The target is 50S ribosomal protein L29 from Planctomycetota.

Target sequence: MNIEITDRERELLLDILRDRLGTLREQIHHARTFRFREMLKDMQQVLKELIEKLDAAGQPTAAAGSRTHGESP

Starting nanobody, numbered sequentially like the target: QVQLVESGGGLVQPGGSLRLSCAASGFTFSLRAMGWYRQAPGKQRELVARFIDEDVTRYADSVKGRFTISGDNAKNTVYLQMNSLKPEDTAVYYCNARFFSYSSGGEVYDYWGQGTQVTVSS

Structure prediction before any mutation:
Amino acid sequence: MNIEITDRERELLLDILRDRLGTLREQIHHARTFRFREMLKDMQQVLKELIEKLDAAGQPTAAAGSRTHGESP
Amino acid sequence: QVQLVESGGGLVQPGGSLRLSCAASGFTFSLRAMGWYRQAPGKQRELVARFIDEDVTRYADSVKGRFTISGDNAKNTVYLQMNSLKPEDTAVYYCNARFFSYSSGGEVYDYWGQGTQVTVSS
Repeated sequence: MNIEITDRERELLLDILRDRLGTLREQIHHARTFRFREMLKDMQQVLKELIEKLDAAGQPTAAAGSRTHGESP
Repeated sequence: QVQLVESGGGLVQPGGSLRLSCAASGFTFSLRAMGWYRQAPGKQRELVARFIDEDVTRYADSVKGRFTISGDNAKNTVYLQMNSLKPEDTAVYYCNARFFSYSSGGEVYDYWGQGTQVTVSS
């Protein structure tokens, strides 16, 4: 299955997913049973792979707004 | 506004090490998606390393095992530790930050530093 997303959607998803990764890290740290902790670690791995995939699909872009320096490659 | 300040470049012998720093300022953020790119003379700028989260990093195949990207959220700084340097690592190294802005209904910006020269030669 393929879906198309824009750079804007991708960056928003990355922002959301990175926030979720942080909260998941805290859940893992405080998990009280081995089974629950292992379930959370499995979810964490899927989340990391999704984040990596979304990040790899993008390239640096210019947009309306501020740009400090340099040209894109 | 956003500012990226690179430091740590220089001249080093093959097999040596350097540590690059990129200090970010000018907006409220965590070290969410930052990276290092490099450009050698006569070549296109290429990815070196991405820091997406403290547990999620990506590397170009040519630097895996030799380079390590890391971040310090308290200092808004991303580091690139470069070990086992080779002459082909010679390039200008650029820091990049991607920024999703909510202020105009959501836009994506890319910010670049001025670059720091890394030269690996005898």

All structures and outcomes here come from computed predictions of the interface, not from measured affinities.

Round 1 tries R32L+D55Y+G106E, and the prediction is much worse than the starting design, the initial reference. In that design, binder Arg32 forms a salt bridge with target Asp15, binder Asp55 forms one with target Arg25, and the Gly106 backbone hydrogen-bonds to target Arg8. The variant has no reliable pose, and the loss cannot be assigned to any one mutation.

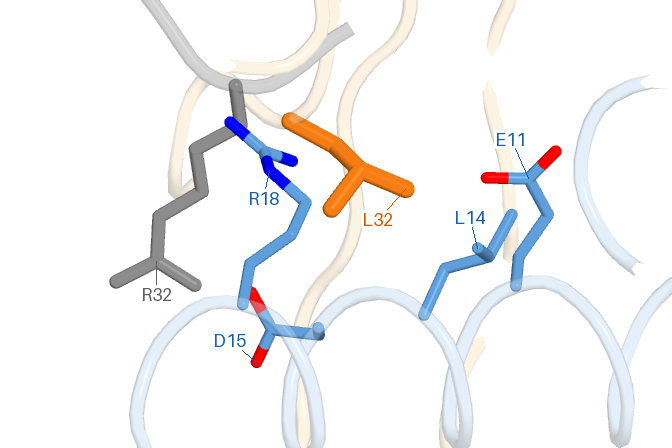
R32L overlaid on the earlier pose near target Asp15 and Arg18, with the old side chain gray, the new one orange and target residues blue. These views use one predicted model apiece and draw its polar contacts as dashes; a bond that most other predictions lack is treated as absent in the text.

In round 2, predicted binding after R32P is stronger. Arg32 in CDR1 paired with target Asp15, but it also lay against the like-charged target Arg18. Proline gives up the salt bridge and a backbone hydrogen bond and only grazes Arg18. Relief of repulsion, or a stiffer loop, may outweigh those losses. This variant becomes the reference.

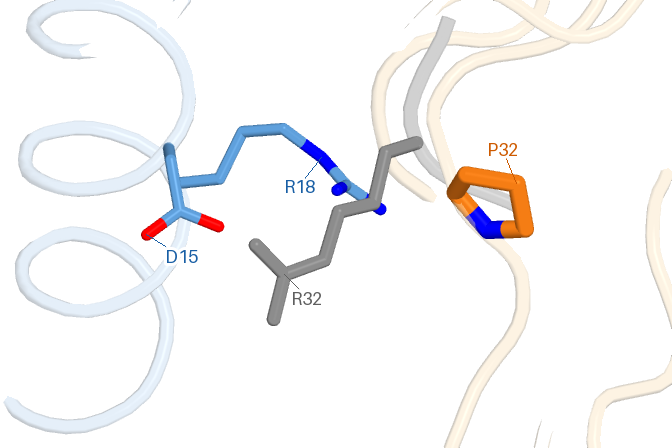
R32P with target Asp15 and Arg18.

In round 3, the computed affinity of S30R comes out about even with the reference. Binder Ser30 had no lasting contact, whereas arginine forms salt bridges with target Asp15 and Asp19. It also approaches target Arg18, and that repulsion may cancel the gain. The mutation is not kept.

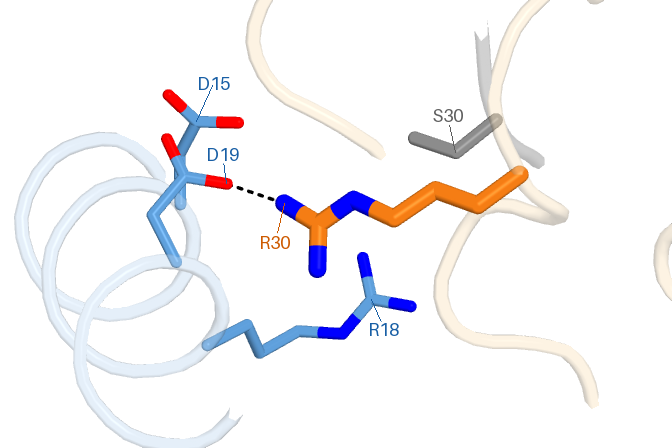
S30R with target Asp15, Arg18 and Asp19.

Round 4 brings P32R+D53A+S103G, a change predicted to reduce affinity sharply. The restored Arg32 now pairs with target Asp19, but Ala53 in CDR2 loses the aspartate's salt bridge to target Arg25 and most of its packing on target Leu21. Binder Leu31 also loses its backbone hydrogen bond to target Arg18. Position 103 makes no stable contact either way, so the other mutations are likelier causes.

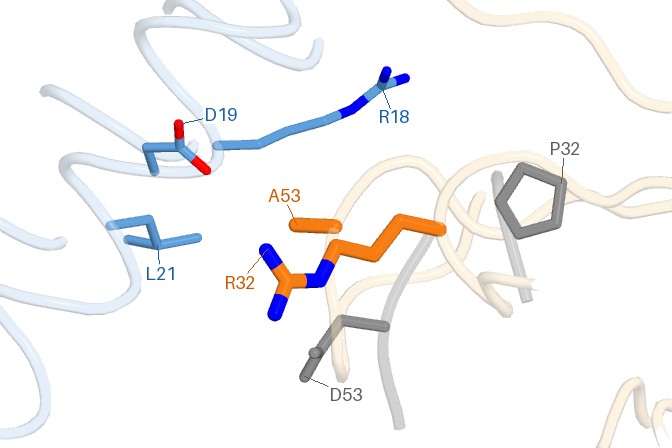
P32R and D53A with target Arg18, Asp19 and Leu21, the old binder overlaid on the new pose.

Introduce D55E+V56N+Y111F in round 5 and the result is a steep decline in predicted binding. No dependable pose emerges. Binder Asp55 paired with target Arg25, Val56 rested against target Lys48 and Glu52, and Tyr111 only brushed target Arg67. Glutamate keeps the charge but lengthens the reach, and asparagine makes a nonpolar contact polar; either could disturb CDR2.

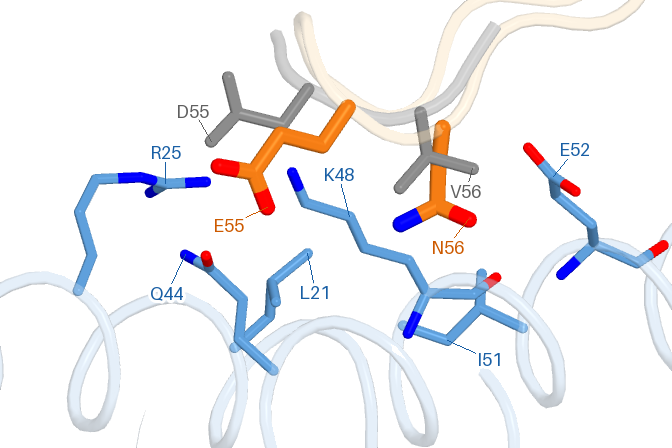
V56N and D55E overlaid on the earlier pose near target Arg25, Lys48 and Glu52.

Round 6 tries F100Y, and in a word the prediction is neutral. Either ring at this CDR3 position lies against target Glu11 and Leu12. Tyrosine also reaches target Arg8, while binder Tyr102 stops packing on target Asp15. The ring seems to matter more than the hydroxyl, and the reference stays.

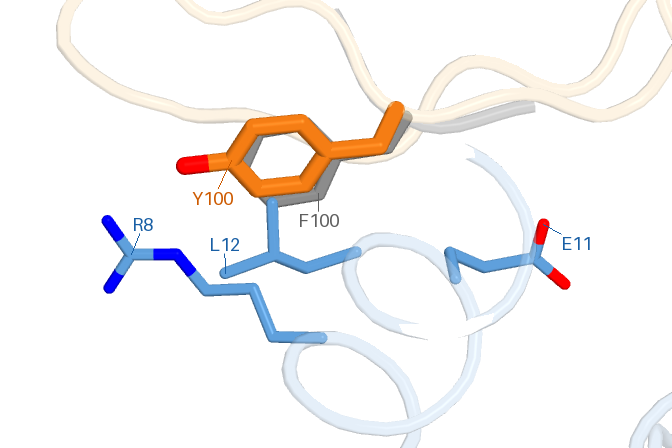
F100Y with target Arg8, Glu11 and Leu12.

In round 7, modelled binding after G106Q is much weaker. Gly106 in CDR3 hydrogen-bonds to target Arg8 through its backbone, and with glutamine there the complex cannot be placed reliably. The loop may need a backbone shape that glycine adopts easily, or may lack room for a side chain.

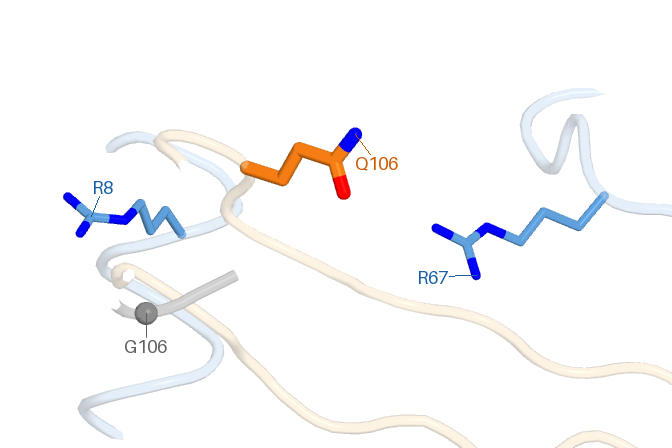
G106Q overlaid on the earlier pose near target Arg8 and Arg67.

In round 8, the predicted affinity of S30R+F100Y+D110Y comes out ahead. Binder Asp110 had no persistent contact in the reference. Tyr110 lies along target Pro60, Thr61 and Ala62 and makes a backbone-to-backbone hydrogen bond with target His69. Arg30 pairs with target Asp15, Tyr100 keeps the ring's packing, and binder Arg98 gains hydrogen bonds to the backbone of target Asp55 and Gly58.

Since S30R and F100Y were each neutral alone, a broad ring supporting the target's C-terminal loop is the likeliest source of the gain, although D110Y is not tested alone. All three mutations enter the reference.

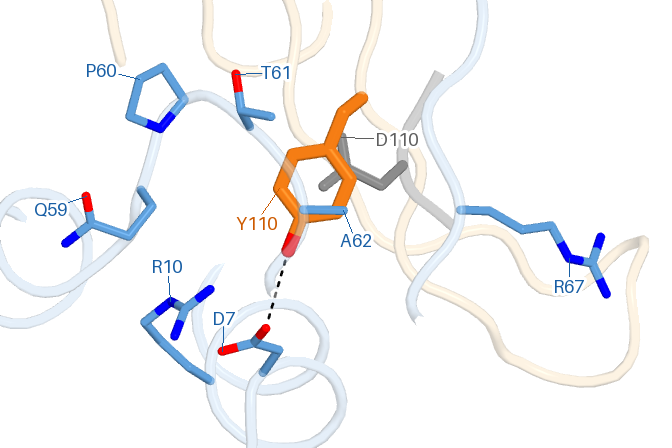
D110Y with target Pro60, Thr61 and Ala62.

Round 9 makes R50K+Y100F+Y111P, which is expected to reduce affinity greatly and gives no trustworthy pose. Binder Arg50 formed a salt bridge with target Asp55, and Tyr111 rested on target His69. Phe100 served in earlier designs, so suspicion falls on the shorter lysine or on proline constraining the backbone beside Tyr110.

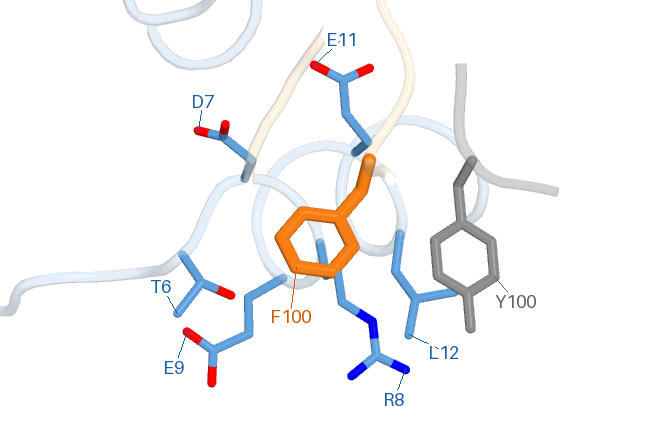
Y100F overlaid on the earlier pose near target Arg8, Glu11 and Leu12.

Introduce R50K+E54F+V56E in round 10 and computed binding falls a long way, with no convincing pose. Besides altering binder Arg50's pairing with target Asp55, the set removes the charge that binder Glu54 offered target Arg25. It also puts an acid where Val56 lay against target Glu52, inviting repulsion. Any of these could contribute.

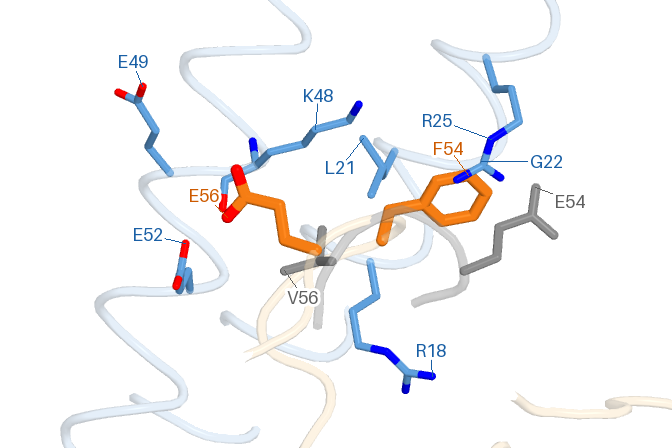
V56E and E54F overlaid on the earlier pose near target Arg25, Lys48 and Glu52.

Round 11 tries D53S+V56I+Y100F, and the predicted verdict is far worse. Ile56 extends valine's packing to target Leu21 and Ile51, and Phe100 stays on target Glu11 and Leu12. Ser53, however, loses the salt bridge to target Arg25 and hardly reaches Leu21. As in round 4, removing binder Asp53 accompanies a large loss, which suggests that the acid matters without isolating it.

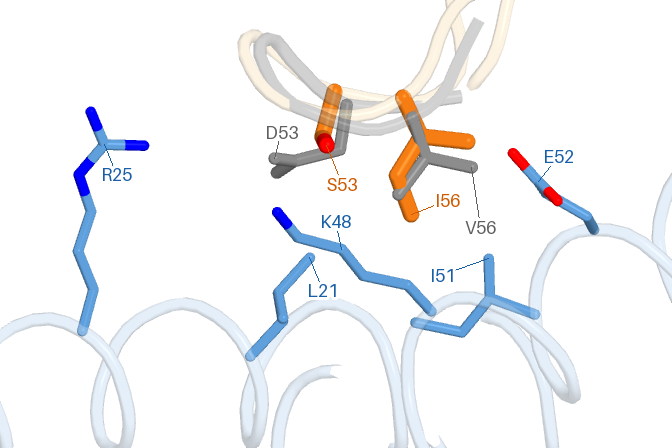
V56I and D53S with target Leu21, Arg25, Lys48 and Ile51.

In round 12, predicted binding after I52L+Y109L is stronger. Leu52 in CDR2 keeps the backbone hydrogen bond to target Arg18 and the packing on target Ile51 and Asp55. It no longer packs on Arg18, but binder Ala33 now does. Leu109 in CDR3 has only a glancing contact with target His69, where tyrosine lay against it. A subtle repacking may help, though the contacts do not clearly explain the gain. Both mutations join the reference.

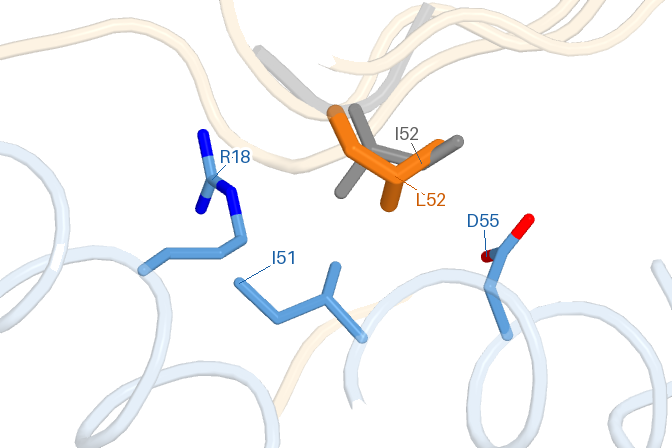
I52L with target Arg18, Ile51 and Asp55.

In round 13, the modelled affinity of R98H+G106E comes out far behind, and the pose is unresolved. Binder Arg98 formed salt bridges with target Glu11 and Asp55 and hydrogen-bonded to the backbone of target Asp55, Gly58 and Gln59. Histidine, shorter and mostly uncharged, is unlikely to span that network. Replacing Gly106 was costly by itself in round 7, so either mutation could be responsible.

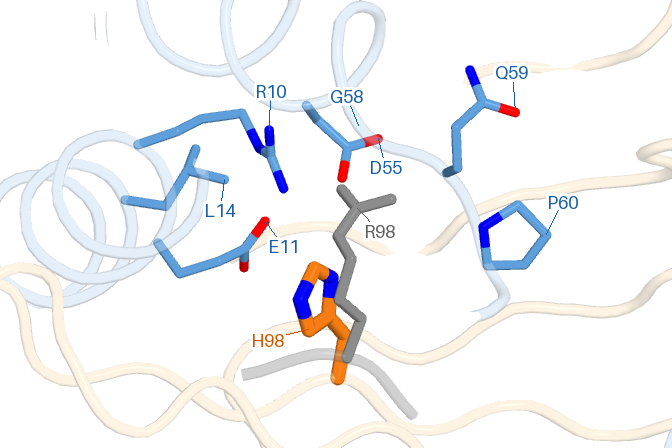
R98H overlaid on the earlier pose near target Glu11, Asp55, Gly58 and Gln59.

Round 14 brings D55N+G106A, predicted to be strongly affinity-reducing. Asparagine keeps the size of binder Asp55 but lacks the charge that paired with target Arg25. Alanine adds just a methyl group where Gly106 met target Arg8. Modest as both look, no reliable pose remains, and their effects cannot be separated.

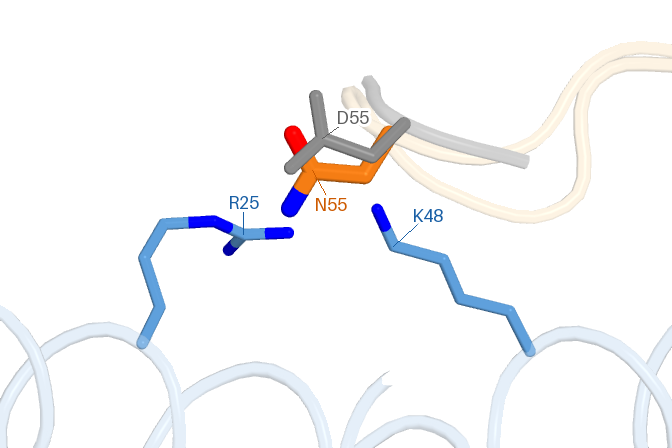
D55N overlaid on the earlier pose near target Arg25 and Lys48.

Introduce L52A+Y110F+Y111I in round 15 and expected binding drops heavily, leaving the pose uncertain. Alanine removes most of the side chain that met target Ile51 and Asp55. Binder positions 110 and 111, which supported the target loop at Pro60 and His69, lose a hydroxyl and a ring respectively. Lost packing is a plausible cause, but this does not show that the hydroxyl is needed.

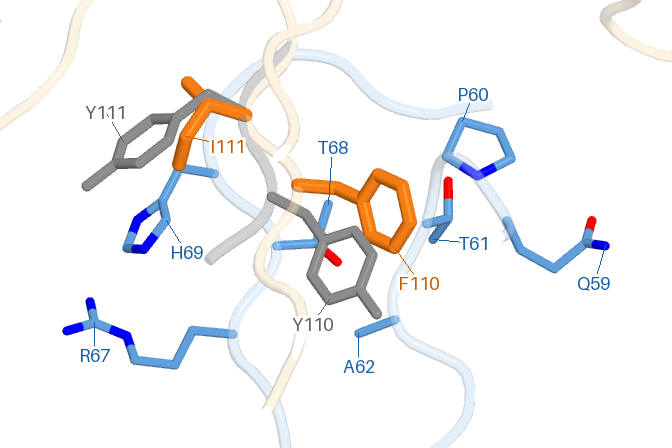
Y110F and Y111I overlaid on the earlier pose near target Pro60, Thr61 and His69.

Round 16 tries L52Y, which the prediction sums up as much worse. Binder Leu52 sat against target Ile51 and Asp55, with its backbone bonded to target Arg18; with tyrosine, no credible pose is found. Since isoleucine and leucine both fit, the space probably suits a medium aliphatic side chain and is too tight for the ring.

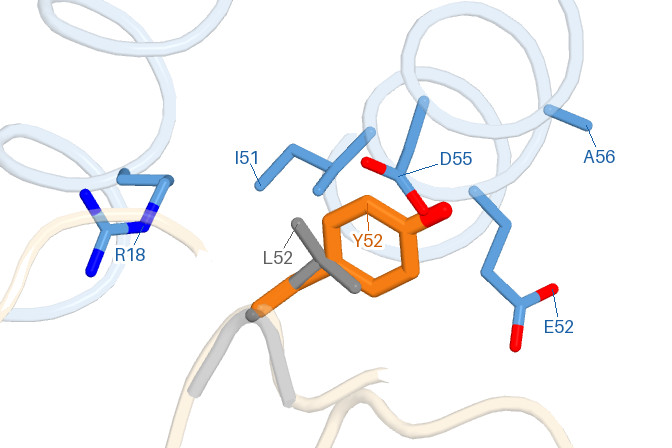
L52Y overlaid on the earlier pose near target Arg18, Ile51 and Asp55.

In round 17, computed binding after R58K is far weaker. Arg58 in CDR2 formed a salt bridge with target Asp55 and packed on target Glu52 and Ala56. Lysine merely brushes Ala56, and binder Tyr110 and Trp112 each lose some contact with the target loop. Positive charge alone appears insufficient; arginine's reach and flat guanidinium group probably make the pairing possible.

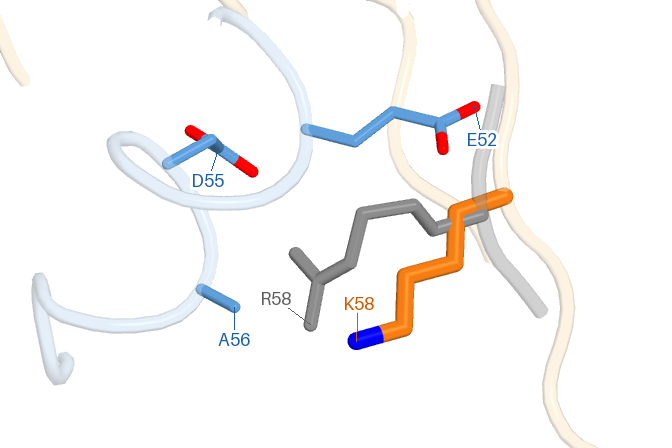
R58K with target Glu52, Asp55 and Ala56.

In round 18, the predicted affinity of P32D+N96Y falls well behind the reference, with no settled pose. Binder Pro32 only grazed target Arg18, whereas Asn96 packed on target Pro60 and hydrogen-bonded to its backbone. Aspartate might seem a good partner for Arg18, but any benefit could be masked by a looser CDR1 or by tyrosine crowding Pro60.

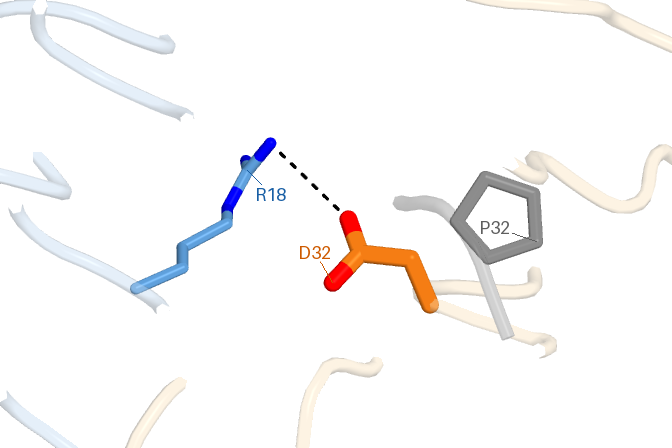
P32D with target Arg18.

Round 19 makes N96R+R98Q+Y102Q, a change modelled as greatly reducing affinity. Arginine replaces the compact Asn96 beside target Pro60, Gln98 lacks the charge for target Glu11 and Asp55, and Gln102 lacks the ring that lay on target Leu12 and Asp15. With no reliable pose, the cost cannot be divided among these CDR3 mutations.

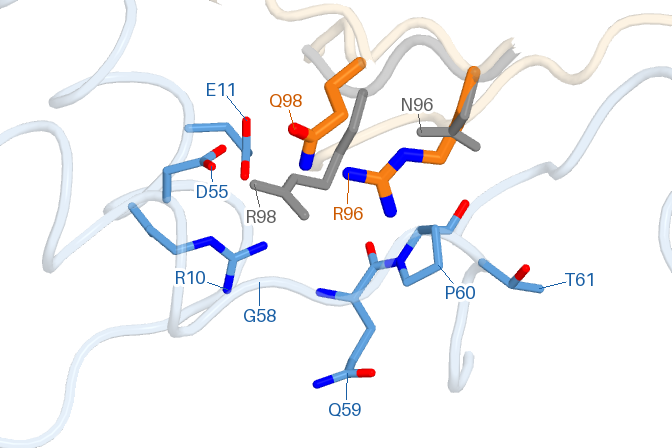
R98Q and N96R overlaid on the earlier pose near target Glu11, Asp55 and Pro60.

The best design is the round 12 variant, which carries S30R+R32P+I52L+F100Y+Y109L+D110Y. It is predicted to bind far better than the start, and its interface is modelled with confidence.

Its sequence: QVQLVESGGGLVQPGGSLRLSCAASGFTFRLPAMGWYRQAPGKQRELVARFLDEDVTRYADSVKGRFTISGDNAKNTVYLQMNSLKPEDTAVYYCNARFYSYSSGGEVLYYWGQGTQVTVSS

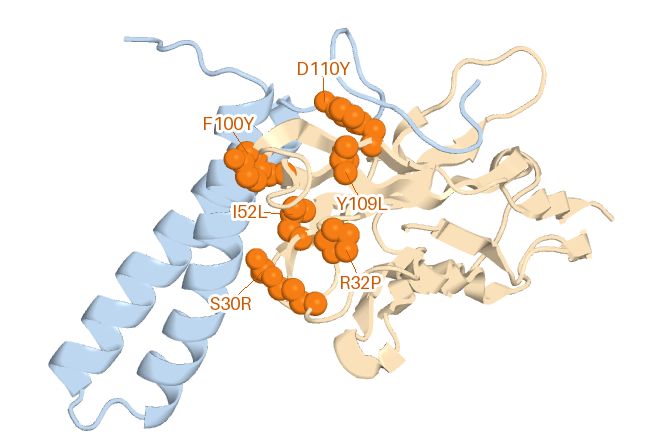
The whole complex, with the target pale blue, the binder pale orange and side chains that differ from the start as orange spheres.

The predictions favor a binder that matches the charges on the target's helices and supports its C-terminal loop. That means acids at binder positions 53 to 55 facing target Arg25, arginines at 50 and 58 facing target Asp55, and Arg98 linking target Glu11 and Asp55 to the start of the loop. Of these, only Arg58 is tested alone. Between the charges, the models favor a medium aliphatic residue at 52 against target Ile51, and proline over arginine at 32 beside target Arg18.

In CDR3, the favored arrangement has rings at 100 and 102 over target Leu12, with phenylalanine or tyrosine serving at 100, and glycine at 106 by target Arg8. Binder Asn96, Tyr110, Tyr111 and framework Trp112 hold the target loop around Pro60 and His69.

The clearest things to avoid are a bulky ring at 52, lysine at 58 and glutamine at 106. Combined mutations also argue, less firmly, against any other replacement of Gly106, removing the CDR2 acids, or shortening Arg50 or Arg98.